# Reshaping a nanobody against a protoporphyrinogen oxidase

The target was menaquinone-dependent protoporphyrinogen oxidase from Methanofollis.

Target sequence: MTERILVAYASRYGSTEEIARVIADEIRDRGYEVDCINVMEVEDVTPYAAVVAGSPIYMGKWLPEAVDLAKHFRVELNERPLAAFAVGYSMKEESDLIRKSARASMNELRMYVHPQTEGTFAGKFDPEGMSTSDLQIMKMARAAPGDARDWTAIRNWARALPSVLFTLEEQA

Starting nanobody, numbered sequentially rather than by an antibody scheme: QLQLVESGGGLVQAGGSMRLSCAASGTGRLSIMGWHRQAPGKQRELVAKIVARFTNYDDSVKGRFTISRDNTKNTVYLQMNSLKVEDTAVYYCAARGVIDPDSVYWGQGTQVTVSS

In silico complex, binder last:
């Protein structure tokens, strides 16, 4: 039986969805079956040997629907390996403060589940199609539009996931 | 604090069967459980592991060994059938915790000796 992995993502404007699909493709290239599904469409996690959950960061937090996945499937997720990732446009600036804030975006998630590894990635800001409230937040942060995604970092993180999730030996 | 205790080892004739058990004590949840073995003069090697209901086996034991898990007792089993002299080793239970995923917990080992 080939292990199946779920990549479950929340996304408002597509940036995090694109990251999730690249993560899924890298895991597939390692020889695994992978489903890449929006968190609101996940009906069951028990078919999967491991789960990778991801969300963009809004107002310093994961989206509610992404945390709701962990609440709903708390028991099942705590019986299998879990990885988590957060995507934020502020991550385009490499600072310890910004990295700590991105990791803190997963604090509510950790109330329910325990990711074995966590990734934090820069996102994309495209004002076209964004809600008025989200645009106001970006305006207050003086953010300029752009695509700050580091596909090499994302692919490298994803390529290492099967080893991190499935090993039963001490990690050096 | 989590402790792993193996039982069920001993001496068995080639072609015979043996069942190993490993009970985990403590309140921590375990994401992965499994068995390693170390034959004389050889490196420790993974024999089988179980993640939720998914099992993986080393090629040398596939079809002969079956790993299973009782979540209500935090216990993992290794049913070993059609044993060969080459299966002679110290068998170690191993587990990875959910809360401290960088750590692997090990039992003290149980000797399995297969005589011809």
């Amino acid at each position: 039986m080939t292990e199946r992995i779920l990549v479950a993502y929340a996304s408002r404007y597509g940036s995090t969805e694109e990251i999730a699909r690249v993560i899924a493709d890298e895991i597939r290239d390692r020889g695994y079956e992978v489903d890449c599904i929006n968190v609101m469409e996940v009906e069951d996690v028990t078919p999967y040997a491991a789960v990778v959950a991801g969300s963009p960061i809004y107002m310093g937090k994961w989206l509610p629907e992404a945390v709701d996945l962990a609440k709903h499937f708390r028991v099942e997720l705590n019986e299998r390996p879990l990885a988590a990732f957060a995507v934020g446009y502020s991550m385009k600036e490499e600072s310890d403060l910004i990295r700590k804030s991105a990791r803190a975006s997963m604090n509510e998630l950790r109330m329910y589940v325990h990711p074995q590894t966590e990734g934090t990635f820069a996102g994309k800001f495209d004002p076209e199609g964004m809600s008025t409230s989200d645009l106001q937040i970006m305006k207050m942060a003086r953010a300029a539009p752009g695509d700050a995604r580091d596909w090499t970092a994302i692919r490298n993180w994803a390529r290492a996931l099967p080893s991190v999730l499935f090993t039963l030996e001490e990690q050096a | 604090q989590l402790q792993l205790v193996e039982s069920g080892g001993g001496l068995v004739q080639a072609g015979g069967s043996m069942r190993l058990s490993c009970a985990a004590s403590g309140t921590g949840r375990l994401s992965i459980m499994g068995w390693h073995r170390q034959a004389p003069g050889k490196q420790r090697e993974l024999v089988a592991k179980i993640v939720a209901r998914f099992t993986n086996y080393d090629d040398s034991v596939k079809g002969r060994f079956t790993i299973s898990r009782d979540n209500t007792k935090n216990t993992v089993y290794l049913q070993m059938n059609s044993l060969k002299v080459e299966d002679t080793a110290v068998y170690y239970c191993a587990a990875r915790g959910v809360i401290d995923p960088d750590s692997v917990y090990w039992g003290q080992g149980t000797q399995v000796t297969v005589s011809s």

Every structure and binding outcome here came from computation, not from experimental measurement.

## 1. P101F and D102R

The P101F/D102R mutant was predicted to gain affinity over the starting design. In the binder's CDR3 loop, F101 kept proline's contact with target Q116 and added a backbone hydrogen bond to target Q171. Binder D102 had only grazed Q171, whereas R102 bonded to it backbone to backbone and also hydrogen-bonded to the backbone of target A172.

Better pairing with the target's tail may have outweighed a lost hydrogen bond between binder H36 and target L168. Neither substitution could be credited alone, and both entered the reference, the best design so far.

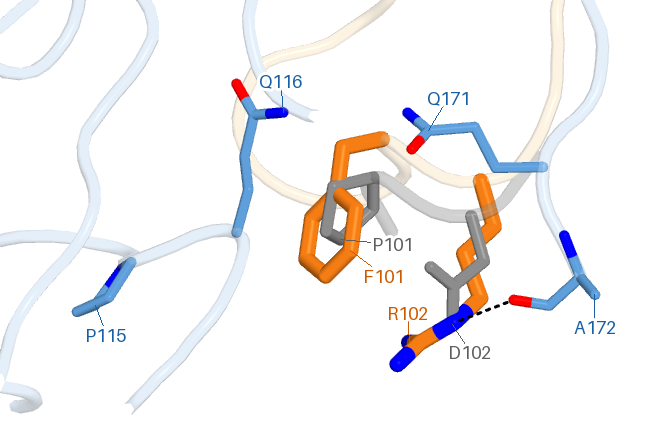
P101F and D102R beside target P115, Q116, Q171 and A172, with old side chains gray, new ones orange and target residues blue. Throughout, dashed lines are the polar contacts of just the one model drawn; the text follows the consensus of the predictions, so the two can differ.

## 2. A52L

With A52L, the binder was predicted to hold the target more loosely than the reference did. In CDR2, alanine had skimmed target Y48, A49 and R80. Leucine pressed against R80, but binder S31 lost target R80 and P81, and binder V51 lost target A49. The extra bulk may have displaced its neighbors, and alanine stayed.

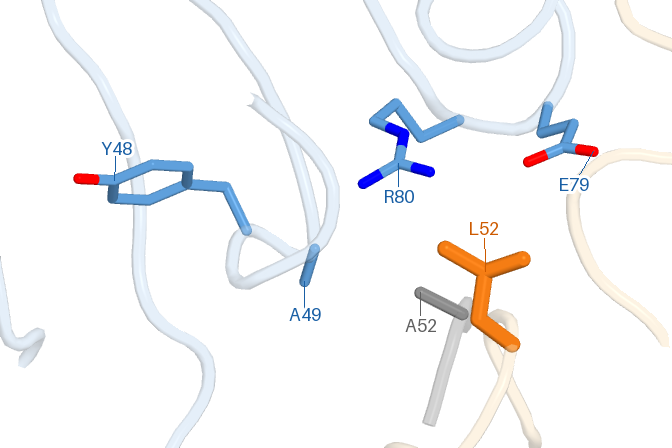
A52L near target Y48, A49, E79 and R80.

## 3. I99R

The takeaway for I99R was that predicted binding held steady. Arginine lay against target H114 as isoleucine had, suggesting that its hydrocarbon stem could do the same job in CDR3. Binder F101 also reached target P115, but the reference was unchanged.

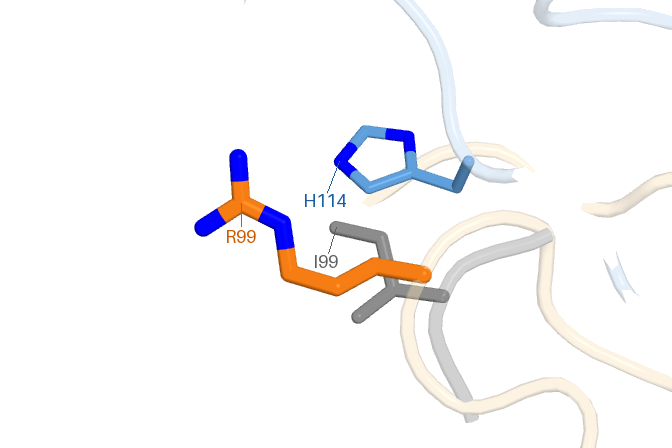
I99R next to target H114.

## 4. R29S and V104L

R29S and V104L rendered the binder neither more nor less potent in the predictions. In CDR1, serine gave up arginine's salt bridge to target E79 and most of its contact with target N78.

In CDR3, L104 still lay along target L168, E169 and E170, though without valine's backbone hydrogen bond, while binder H36 and L46 gained contacts with L168. Gains and losses may have canceled, and the pair was not adopted.

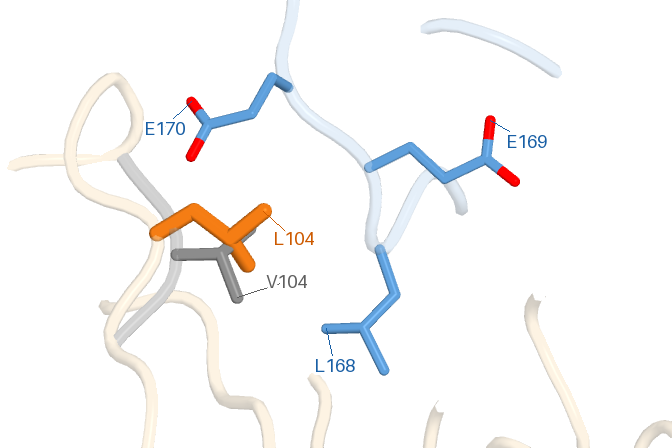
V104L alongside target L168, E169 and E170.

## 5. F54I

For the F54I mutant, computed affinity declined. The CDR2 phenylalanine had spanned the target's N-terminal residues, M1 to R4, and its P47, Y48 and A49 loop. Isoleucine reached only A49. A compact, branched side chain apparently could not cover the same surface as a broad ring, so F54 remained.

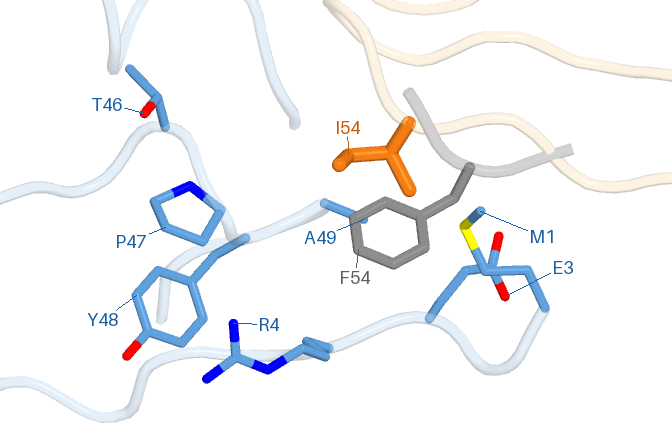
F54I among target M1, E3, R4 and T46 to A49.

## 6. A52V and V98L

Once A52V and V98L were introduced, the modeled interaction stayed about as strong. Binder V52 leaned on target R80, while binder S31 and V51 lost contacts, much as with A52L. In CDR3, L98 kept target N78 but lost target H114. The separate effects could not be untangled, and the reference stood.

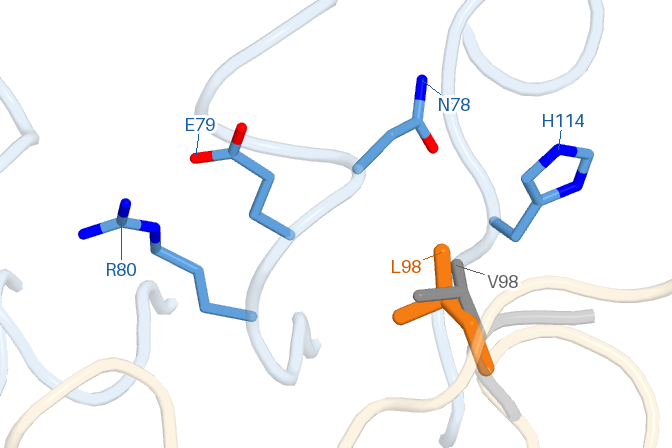
V98L with target N78, E79, R80 and H114.

## 7. V98L and R102K

The V98L/R102K mutant lost predicted affinity. Binder L98 touched target N78 and H114, just as valine had. Binder K102 preserved the backbone pairing with target Q171 but lacked arginine's hydrogen bond to target A172, and the salt bridge between binder R29 and target E79 disappeared too.

Lysine's shorter reach may have mattered, although it was not tested alone. The pair was dropped.

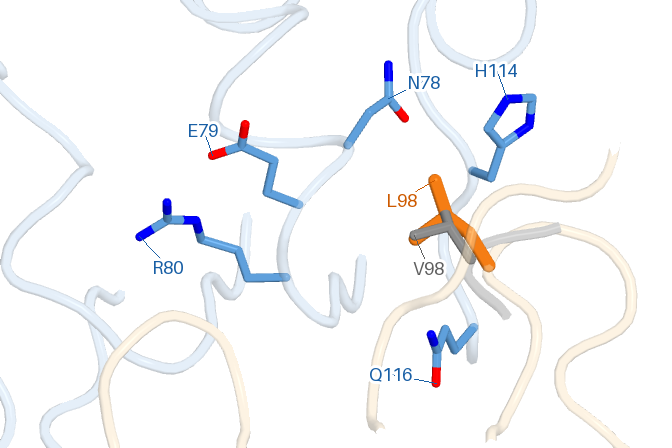
V98L near target N78, E79, R80, H114 and Q116.

## 8. S31L and I99R

With S31L and I99R, the binder was expected to grip the target more tightly. In CDR1, serine had touched target R80 and P81, and leucine extended that footprint to target E79 and Q116. Binder R99 stayed against target H114, while binder V98 gained a backbone hydrogen bond to Q116.

Since I99R alone had been neutral on the same reference, S31L probably drove the gain by filling space that serine left open. Both were carried forward.

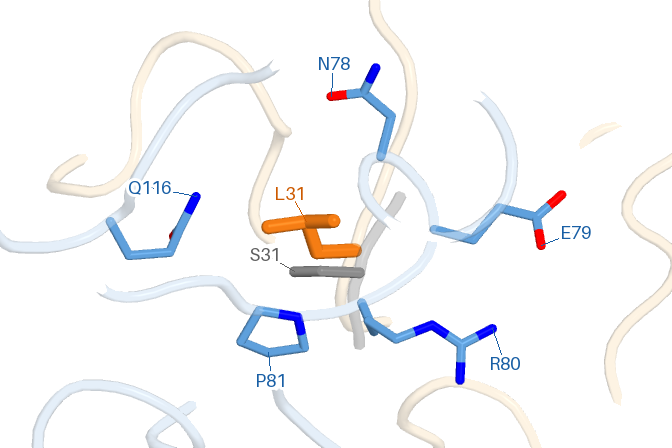
S31L amid target N78 to P81 and Q116.

## 9. A52L

The verdict on A52L in the updated reference was that predicted binding deteriorated. Leucine again turned a glancing touch on target R80 into closer contact. Meanwhile, binder V51 lost target F166, binder F54 lost target P47, and binder V98 lost its hydrogen bond to target Q116. The local gain seemed to cost the wider fit, and A52 stayed.

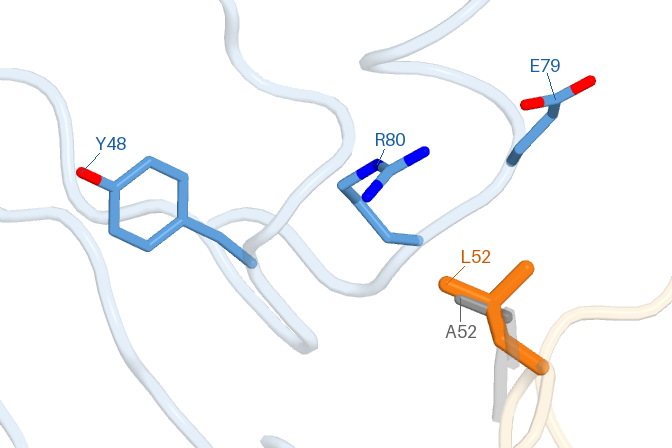
A52L beside target Y48, E79 and R80.

## 10. F54L and R102H

F54L and R102H made the nanobody a less potent binder in the calculations. Binder L54 held target Y48 and A49 but gave up the ring's contacts with M1, E3 and P47. Binder position 102 only brushed the target's tail, before and after.

A salt bridge appeared between binder K49 and target E3, yet the pair was discarded. By analogy with F54I, the missing ring was the likelier cause.

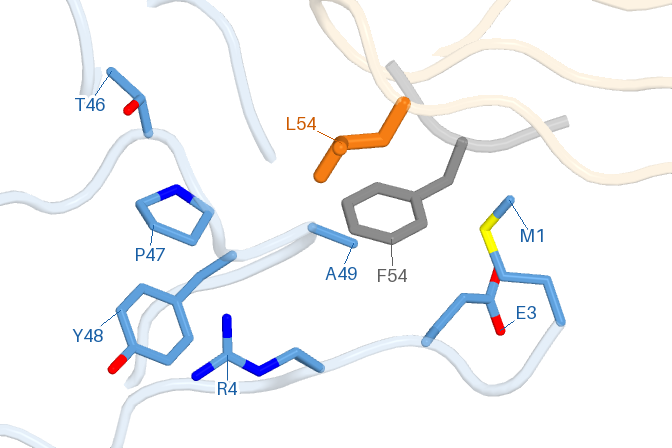
F54L facing target M1, E3, R4 and T46 to A49.

## 11. M33Y

For M33Y, predicted affinity fell. Both methionine and tyrosine at this CDR1 position scarcely reached target L168. Binder I32 gained target P81, while binder A94 lost L168. These contacts did not clearly explain the decline, and methionine was retained.

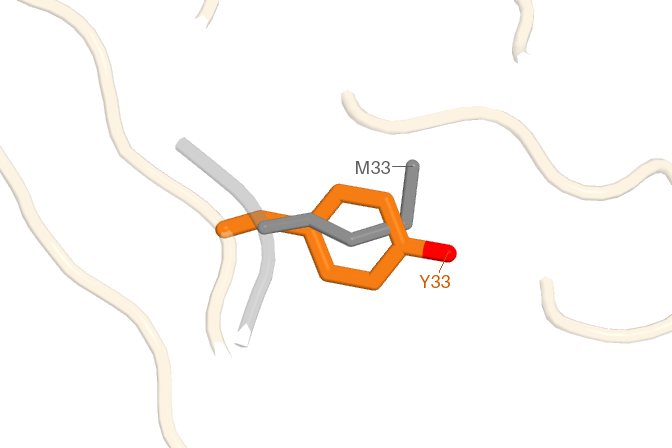
M33Y, with no target residue close enough to be drawn.

## 12. R53Y and F54E

Once R53Y and F54E were introduced, the predicted interaction weakened sharply. Binder R53 had sat at the fringe of target T46 and P47, while F54 covered target M1, E3 and P47 to A49. The mutant could not be placed reliably, so its contacts were unknown.

Swapping a ring for a negative charge near target E3 was plausibly harmful, though R53Y may have contributed. Neither was kept.

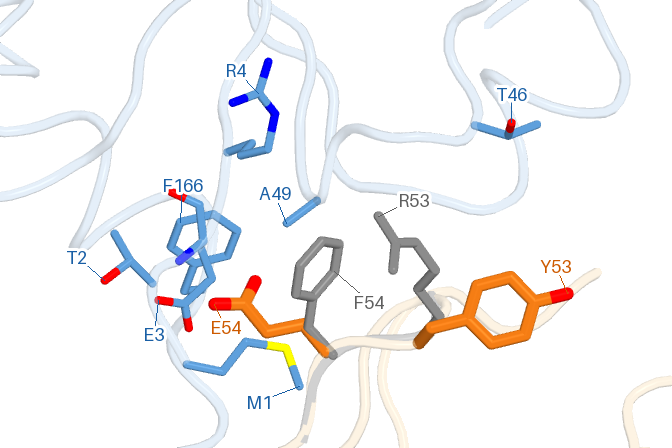
R53Y and F54E laid onto the earlier design's pose, near target M1 to R4, T46, A49 and F166.

## 13. V104L

The V104L mutant gained predicted affinity and became the reference. Valine had touched target L168 and E170. Leucine added E169, though it lost the backbone hydrogen bond to E170. Binder L46 now met target L168, binder F101 met target L165, and binder R96 shed some contacts while shifting a hydrogen bond from the backbone of target V164 to that of E169.

The longer side chain probably seated the target's tail better. In mutant 4, R29S or the different background may have masked this benefit.

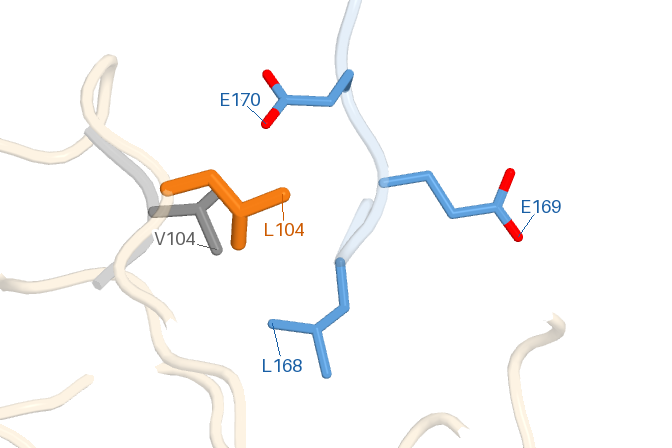
V104L against target L168, E169 and E170.

## 14. L31Y and A52Q

With L31Y and A52Q, the binder was predicted to hold on far more loosely. Binder Y31 traded target E79 for P81, and binder Q52 replaced alanine's contact with target R80 with a hydrogen bond to the backbone of E79. Binder F54, V98 and F101 lost contacts with target Y48, Q116 and L165, respectively.

Enlarging both side chains may have crowded the area around R80. The reference stood.

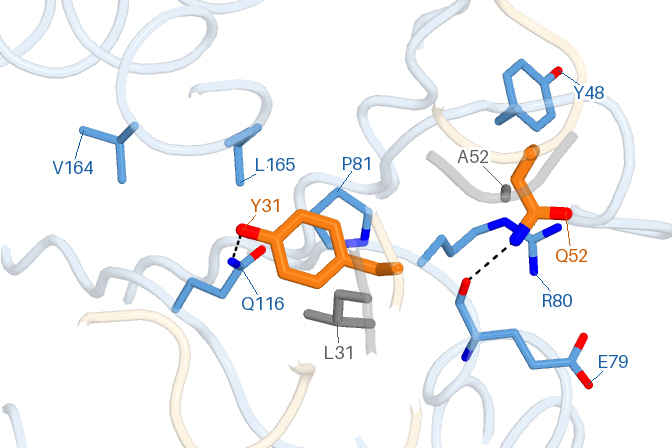
L31Y and A52Q with target Y48, E79 to P81, Q116, V164 and L165.

## 15. A52L

The takeaway for A52L, now alongside L104, was that computed binding deteriorated severely. Alanine already rested against target R80 in this reference, perhaps leaving little room for leucine. That remained an inference, because the mutant yielded no trustworthy bound arrangement. Alanine stayed.

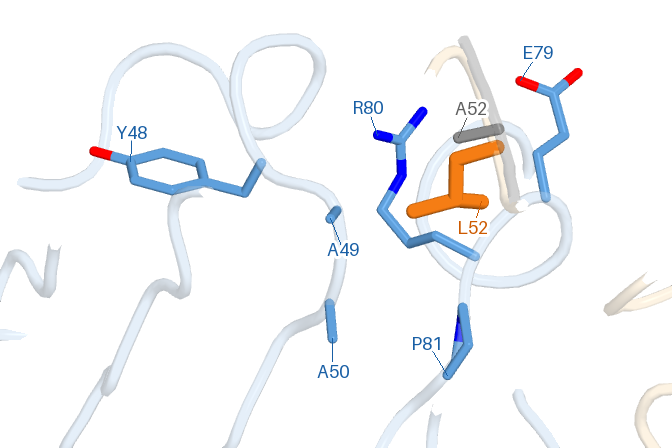
A52L laid onto the earlier design's pose, near target Y48 to A50 and E79 to P81.

## 16. V98L

V98L rendered the binder more potent in the predictions and was kept. Leucine preserved valine's contact with target H114 and its backbone hydrogen bond to target Q116, and it also reached target N78.

The added length probably bridged a small gap. In mutants 6 and 7, V98L had come with other substitutions, and on a reference whose valine already touched N78.

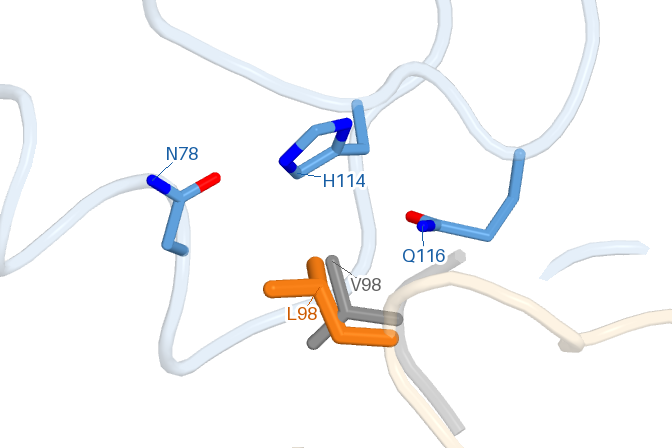
V98L beside target N78, H114 and Q116.

## What this target wants from a binder

The best design combined S31L, V98L, I99R, P101F, D102R and V104L. It had a confidently modeled interface and was predicted to bind far better than the starting nanobody.

Final sequence: QLQLVESGGGLVQAGGSMRLSCAASGTGRLLIMGWHRQAPGKQRELVAKIVARFTNYDDSVKGRFTISRDNTKNTVYLQMNSLKVEDTAVYYCAARGLRDFRSLYWGQGTQVTVSS

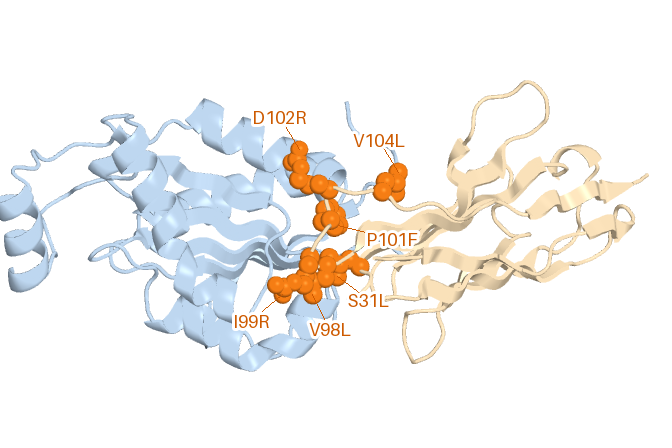
The final complex, with the target pale blue, the binder pale orange and side chains that differ from the start as orange spheres.

The predictions favored a binder that cradled the target's tail. Binder I32, H36, L46, K49, A94 and L104 surrounded target L168, while H36, K49 and R96 hydrogen-bonded to the nearby target backbone. They also favored an aromatic ring at binder position 54, spanning the target's N-terminus and A49.

Leucine suited binder positions 31, 98 and 104, where it widened existing contacts. Binder F101 and R102 helped as a pair, and position 99 accepted either isoleucine or arginine against target H114.

The predictions argued against replacing binder F54, putting leucine at 52 or tyrosine at 33, and combining L31Y with A52Q. Overall, they favored extra hydrophobic reach where there appeared to be room, and a small side chain at binder position 52, beside target R80.